Engineer: The target is a BrnT family toxin from Micromonosporaceae: MGNRFSFTDEALGNLEVYAVSPTEVWQALRATHRVIRHLGDDAMVVYATTRRGRRLAVLLAEADHSDNDWDILSARELSDSEAKRYDEAVGRWRTRGGG

The starting binder is a nanobody: QVQLVESGGGLVQAGDSLRLSCAASGRTDSIKLMAWFRQAPGKEREFVAAIMWKRNTTYYADSVRGRFTISKDNAKNTVNLRMNSLKSEDTAIYYCAATTSGSWWTGLSESELDYWGQGTQVTVSS

The predicted pose of the binder on its target:
């Protein structure tokens, strides 16, 4: 994505709760293989892997009050079932010649 | 603590419209998101629609997208669900729910919501 992102104050609190660093969120948002789930027209969840192999979900909503395109609201590690679904999606990408 | 009270349920004909309301009271300044869930007889409770409290961001289950509209009045701490083009499969108990934490996610499983109303019955006859 070529979009600009910012953390809300709420997001920084959420990251602490879920033990996710802002650096890991940036890695996930810049990852080559991202799976995107849209929540209506103006929110989405980005699923991606950090450089050290953590599988994250990052919650985004359209920015209301900044120059950025998206506000980062939260991020967390995937549950086991989510990780399995994510791994399968990424695997299909690779086997179908995804880049 | 937050208390939620739904209203507006009833018996309607297929094709009709209906408006549900949910009033929040208590520590409402901490609400982050409000949502509607529903449970049909013999089925699991399922997500219907949600609205972020400090934004106009809304989202909907695929089964109701284009037919239902969620809206809010932050000053009155209420959320509304306008249901158009009702179908028999929309028959369910509709629950208002809210979270005060950042733990809500994705398809908004019921475990992501901290507070729940008692529910209001909507019955759509064919």
């Amino acid at each position: 994505m070529g979009n600009r992102f910012s953390f809300t104050d709420e997001a920084l609190g959420n990251l602490e709760v879920y033990a996710v660093s802002p650096t890991e969120v940036w890695q996930a948002l810049r990852a080559t293989h991202r799976v995107i789930r849209h929540l209506g027209d103006d929110a989405m969840v980005v699923y991606a892997t950090t450089r050290r192999g953590r599988r994250l979900a990052v919650l985004l909503a359209e920015a209301d009050h900044s120059d950025n395109d998206w506000d980062i609201l939260s991020a967390r590690e995937l549950s086991d079932s989510e990780a399995k679904r994510y791994d399968e999606a990424v695997g299909r990408w690779r086997t179908r010649g995804g880049g | 603590q937050v208390q939620l009270v739904e209203s507006g349920g009833g018996l309607v004909q297929a094709g009709d419209s209906l408006r549900l309301s949910c009033a929040a009271s208590g520590r409402t300044d901490s609400i982050k998101l409000m949502a509607w869930f529903r449970q049909a007889p013999g089925k699991e409770r399922e997500f219907v629609a949600a609205i972020m409290w400090k934004r106009n961001t809304t989202y909907y289950a695929d089964s109701v997208r284009g037919r239902f509209t969620i809206s809010k009045d932050n000053a009155k701490n209420t959320v509304n669900l306008r249901m158009n083009s009702l179908k028999s499969e929309d028959t369910a108990i509709y629950y208002c729910a809210a979270t005060t934490s950042g733990s809500w996610w994705t398809g908004l499983s019921e475990s992501e919501l901290d507070y729940w109303g008692q529910g209001t019955q909507v019955t759509v006859s064919s």

How does it sit on the target?

Analyst: It has no reliable placement. All structures and outcomes here are computed, so any statement about binding is a prediction and not a measurement. Numbering runs sequentially along each chain, without an antibody scheme.

Engineer: What does Y59→D do in the binder's CDR2?

Analyst: The mutant ranks lower than the start. An aromatic ring gives way to a short acid, but neither version settles on the target, so no contacts explain the drop.

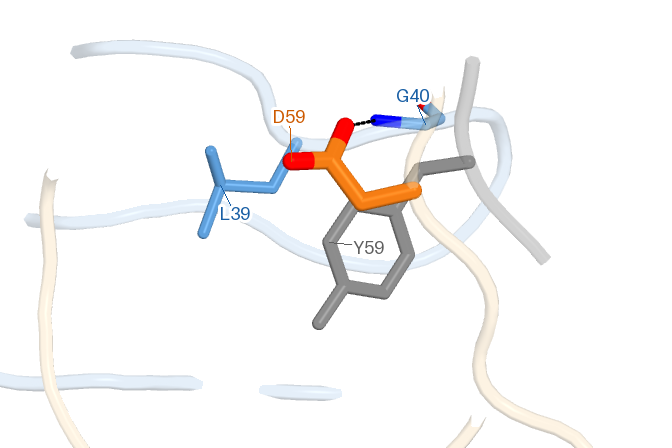
Y59→D with target L39 and G40, showing the old side chain in gray, the new one in orange and target residues in blue. In every panel, a dashed line is a polar contact in that particular model; only those that persist from model to model count as bonds in the text.

Engineer: And M52→L, in the same loop?

Analyst: It is expected to be a weaker binder. Leucine is also hydrophobic, though branched and less flexible. With both placements uncertain, the cause stays open.

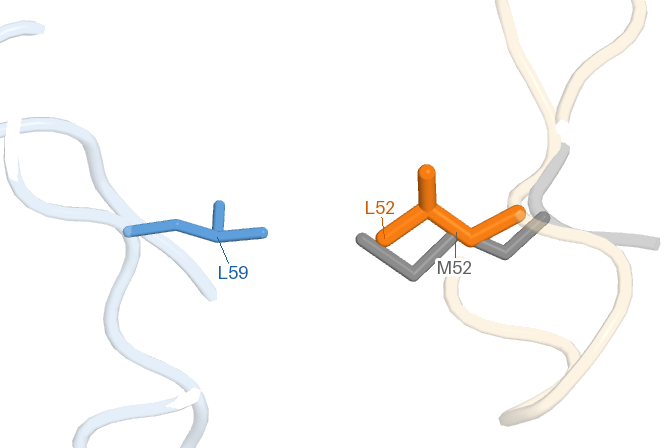
M52→L with target L59, the old binder laid onto the new pose.

Engineer: What about G107→W in CDR3?

Analyst: That ranks lower too. Tryptophan adds bulk and removes glycine's backbone freedom, but there is no dependable pose to show whether either matters.

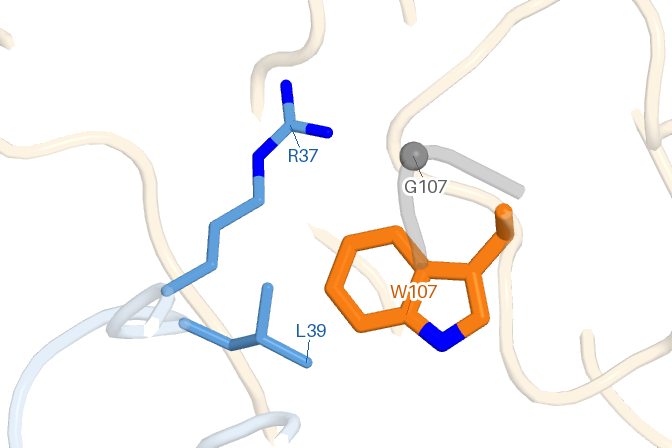
G107→W with target R37 and L39.

Engineer: How do R55→M and T57→I fare together in CDR2?

Analyst: The pair ranks lower, so the start remains the working design. A charged and a polar side chain both turn hydrophobic, the placement stays unresolved, and their effects cannot be separated.

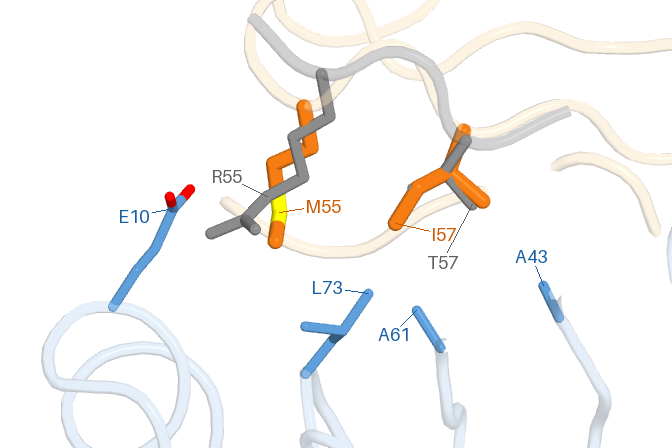
R55→M and T57→I with target E10, A43, A61 and L73, the old binder laid onto the new pose.

Engineer: What happens with S109→D in CDR3?

Analyst: This mutant is expected to be a stronger binder and becomes the working design. The nanobody now has a credible pose, although D109 itself makes no consistent contact with the target. The benefit may be indirect, perhaps through the shape of the loop.

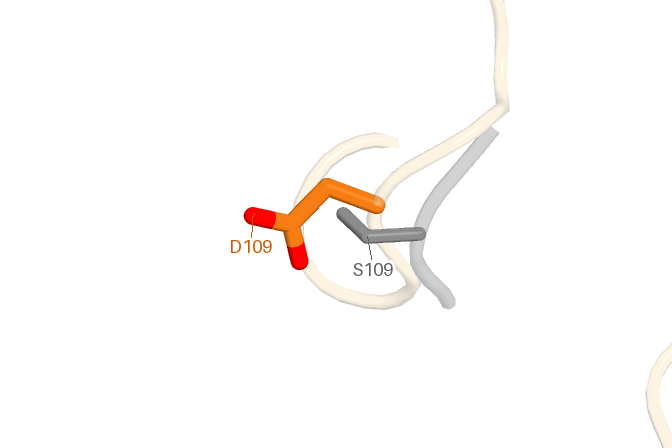
S109→D, with no target residue close enough to draw.

Engineer: What does Y59→D do on this background?

Analyst: It ranks far lower. In the working design, binder Y59 rests against target L39, and with aspartate the binder loses its defined placement. A short, charged side chain is probably a poor partner for that leucine, since burying a charge means stripping away its water.

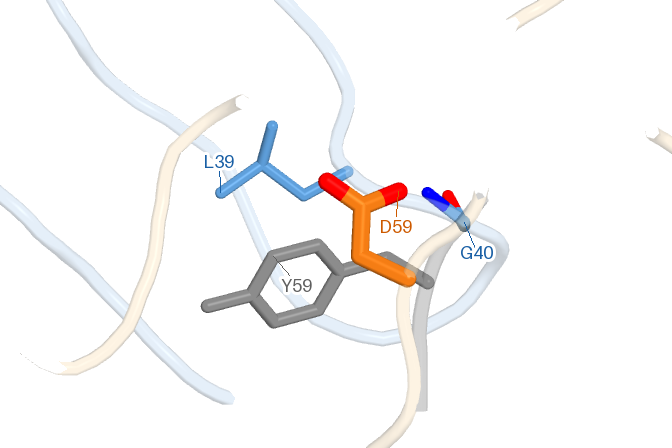
Y59→D with target L39 and G40, the mutant laid onto the earlier design's pose.

Engineer: And Y59→V together with L108→T in CDR3?

Analyst: The ranking is about unchanged, and neither is kept. Valine still lies against target L39, while T108 gives up the leucine's faint contact with target R37 and L39. Elsewhere, binder Y60 gains a backbone hydrogen bond with target L39, and binder S103 meets target Y18. Binder R65 loses its salt bridge to target D41, and binder W104 leaves target L59. These gains and losses may cancel.

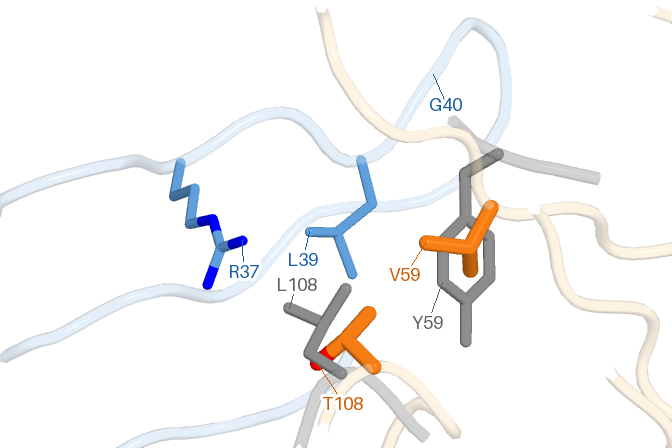
Y59→V and L108→T with target R37, L39 and G40.

Engineer: How does T57→H compare?

Analyst: It ranks about level, so threonine stays. Binder T57 only grazes target D42 and A43, whereas histidine leans on D42 and hydrogen bonds to the backbone of target E62. Closer contact brings no evident advantage here.

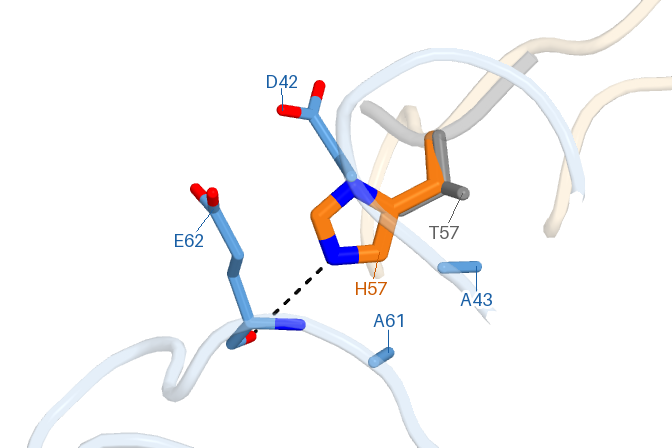
T57→H with target D42, A43, A61 and E62.

Engineer: What about R55→K with T58→I?

Analyst: Weaker binding is predicted. Binder R55 forms salt bridges with target D64 and D71, hydrogen bonds to the E62 backbone and lies against L73. Lysine keeps the bridges and meets target A61, but loses the other interactions. Binder position 58 stays peripheral, and the bridge from binder R65 to target D41 disappears. New contacts from binder K32 to target E10 and binder W104 to target L73 do not compensate. Arginine's broad, hydrogen-bonding tip may matter beyond its charge, though either substitution could be responsible.

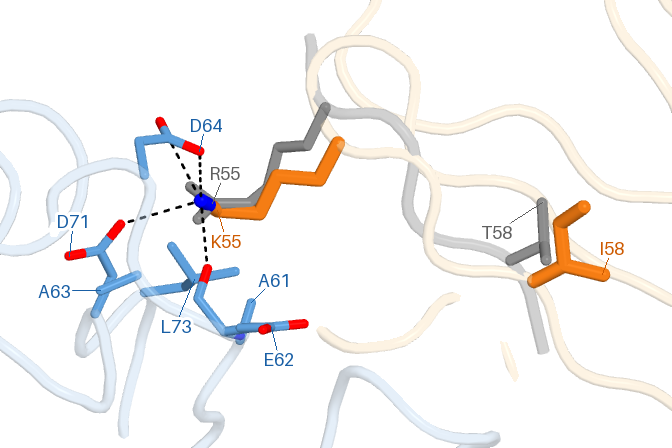
R55→K and T58→I with target A61, E62, A63, D64, D71 and L73.

Engineer: What does W105→S do in CDR3?

Analyst: The mutant ranks lower. Binder W105 covers a largely nonpolar patch on the target's strands, made of V45, A57, V58, L59, S74, A75 and R76. Small, polar serine presumably cannot cover that surface, and the pose becomes uncertain.

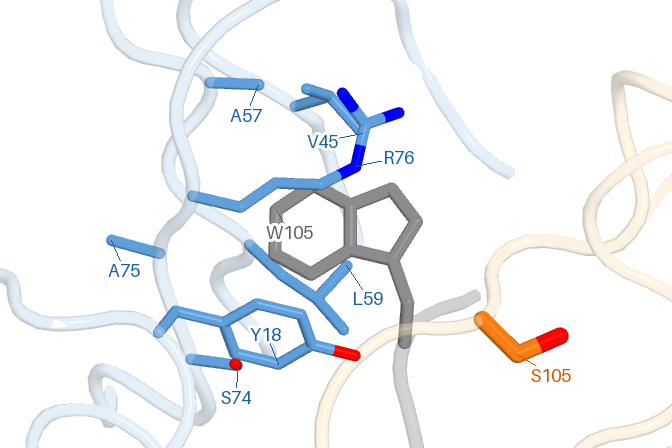
W105→S with target Y18, V45, A57, L59, S74, A75 and R76.

Engineer: And T58→V with L108→I?

Analyst: Predicted binding is much the same, and the working design stands. V58 just brushes target L39, and I108 skims target R37 and L39 as leucine does. Modest changes at the rim appear tolerated. Binder R65 again loses its bridge to target D41, which suggests that this bridge is dispensable.

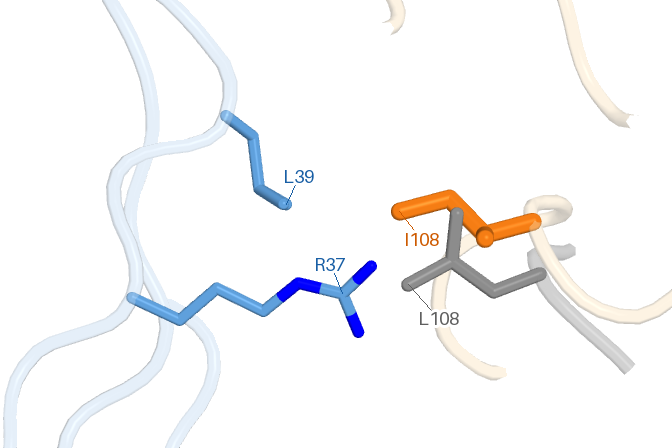
L108→I with target R37 and L39.

Engineer: What comes of G102→N in CDR3?

Analyst: It ranks about the same and is not carried forward. The glycine lightly touches E10 and N14 on the target's helix, while the asparagine's backbone hydrogen bonds to N14. Such a bond may do little more than replace one with water.

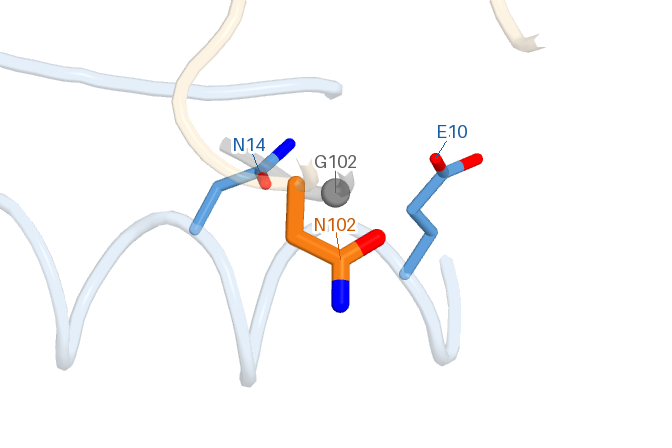
G102→N with target E10 and N14.

Engineer: How does W105→R fare?

Analyst: It is expected to be a far weaker binder. The tryptophan's broad contact with the target's strands gives way to an unresolved placement. Arginine is large, but its charge probably suits the surface around target V45, A57 and L59 poorly.

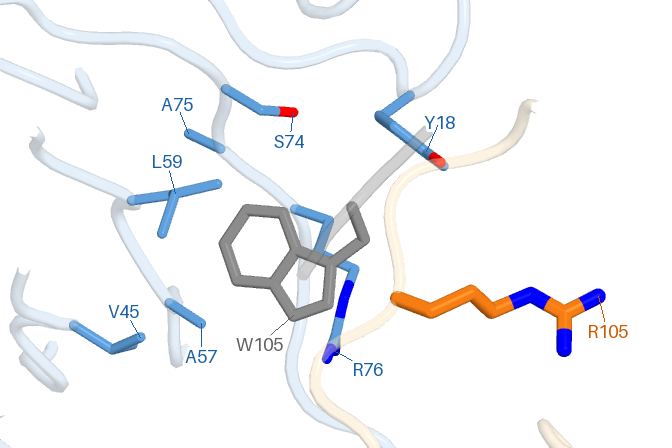
W105→R with target Y18, V45, A57, L59, S74, A75 and R76.

Engineer: And next door, T106→S?

Analyst: That ranks far lower. Binder T106 sits against target L39, and with serine no trustworthy pose remains. Only a methyl group is removed, so it may supply important nonpolar contact, or threonine's branching may steady the loop.

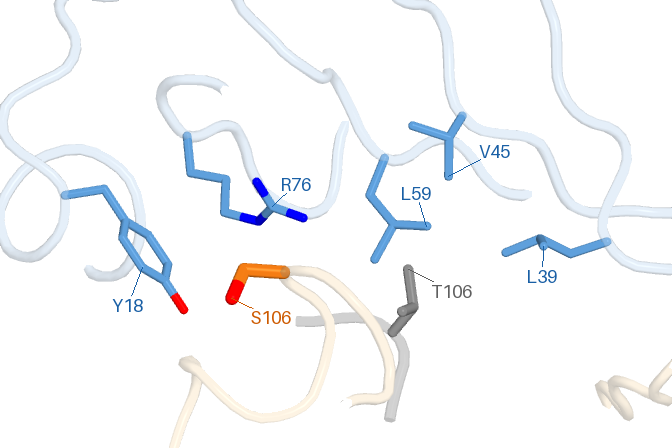
T106→S with target Y18, L39, V45, L59 and R76, the mutant laid onto the earlier design's pose.

Engineer: What does T58→R do?

Analyst: It ranks higher and joins D109 in the working design. Like threonine, arginine only grazes target L39 and D42, so its own contacts do not explain the gain. CDR3 shifts, however. Binder S103 trades its backbone hydrogen bond to target Y18 for a hydrogen bond to N14 and nestles against both, while binder W105 leaves target V45 and A57. A positive charge near acidic target D42 might help, but no salt bridge appears.

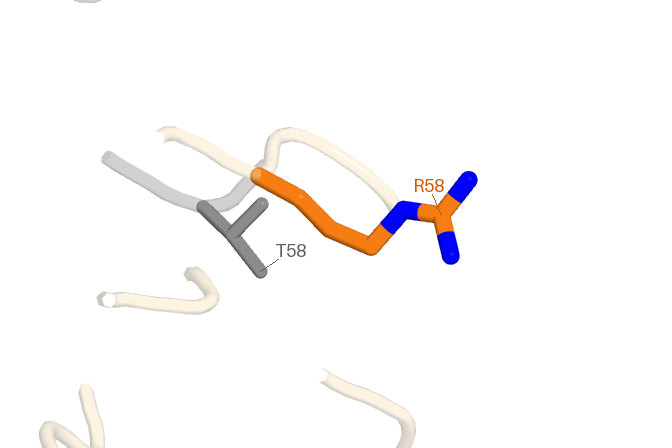
T58→R, with no target residue close enough to draw.

Engineer: What about K54→S in CDR2?

Analyst: The mutant is expected to be a weaker binder. K54 has no lasting target contact, and serine adds a hydrogen bond to target E10. However, binder S103 loses target N14 and regains its bond to Y18, binder W105 returns to target V45 and A57, and binder T57 leaves target D42. That rearrangement may outweigh the new bond.

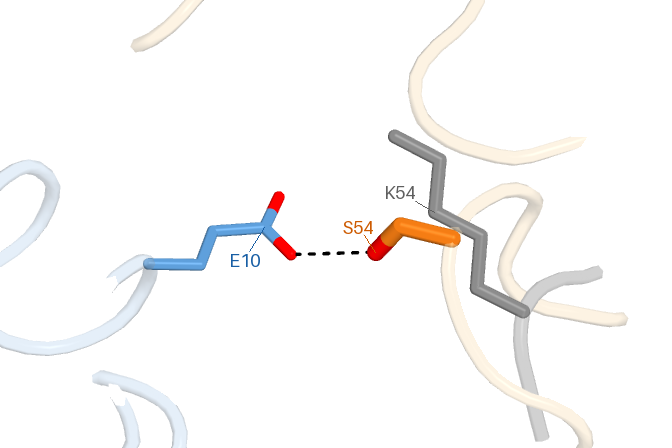
K54→S with target E10.

Engineer: And Y59→F?

Analyst: It ranks lower. Both rings lie against target L39 and A43. Binder T106 gains contact with target L59, and binder W105 loses contact with target E10. Tyrosine's hydroxyl seems useful in this background, but the contacts do not show why.

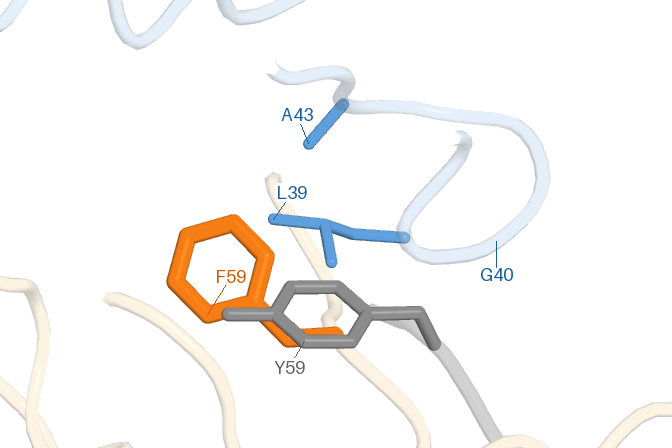
Y59→F with target L39, G40 and A43.

Engineer: What happens when K54→S comes with W105→L?

Analyst: This mutant ranks higher, and both substitutions are kept. Neither lysine nor serine at 54 holds a target contact here. In the design carrying R58, binder W105 already lies away from its earlier patch, against target E10, N14 and L73, and leucine in its place merely brushes target L59. Binder T106 gains target L59, while binder T57 loses target D42. Since K54→S alone ranks lower, the gain points to leucine, at least alongside S54. A smaller residue that is still hydrophobic may let the loop fit better.

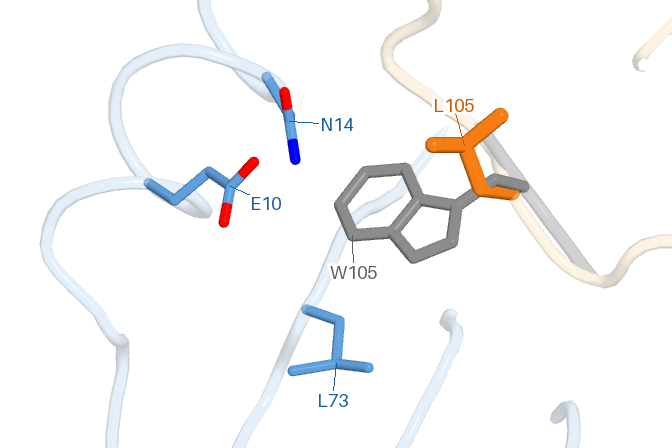
W105→L with target E10, N14 and L73.

Engineer: Which design is best overall, and how does it sit?

Analyst: The one carrying K54→S, T58→R, W105→L and S109→D: QVQLVESGGGLVQAGDSLRLSCAASGRTDSIKLMAWFRQAPGKEREFVAAIMWSRNTRYYADSVRGRFTISKDNAKNTVNLRMNSLKSEDTAIYYCAATTSGSWLTGLDESELDYWGQGTQVTVSS

It ranks far higher than the start, with moderate confidence in its modelled interface. Binder W104 covers the strand patch that W105 occupies in the earlier pose, and it also lies against target Y18 and hydrogen bonds to it through the backbone. CDR2 reaches from target L39 across to D71 and L73.

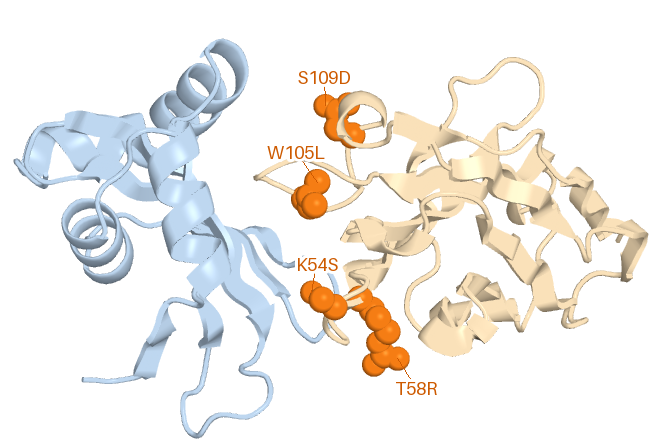
The final complex, with the target pale blue, the binder pale orange and side chains that differ from the start as orange spheres.

Engineer: So what does this target want from a binder?

Analyst: The predictions favor a large aromatic side chain on the patch around target V45, A57 and L59, supplied here by W104. Beside it, they favor threonine at 106 against target L39 and L59, while small, polar S103 meets the helix at target N14, V17 and Y18. Position 105 does best with a hydrophobic residue, which need not be tryptophan.

In CDR2, they favor tyrosine at 59 against target L39 and A43, though valine is tolerated in one paired mutant. Arginine appears to suit 55, where it reaches target D71 and the E62 backbone. Binder M52 rests on target L73 and binder T57 on target A61, while binder K32 and R65 form salt bridges with target E10 and D41 respectively. Binder D109 and R58 are favored despite little or no direct contact.

The predictions argue against aspartate or phenylalanine at 59, serine or arginine at 105, and serine at 106. Extra hydrogen bonds from 54, 57 or 102 bring no predicted gain, so preserving the nonpolar contacts comes first.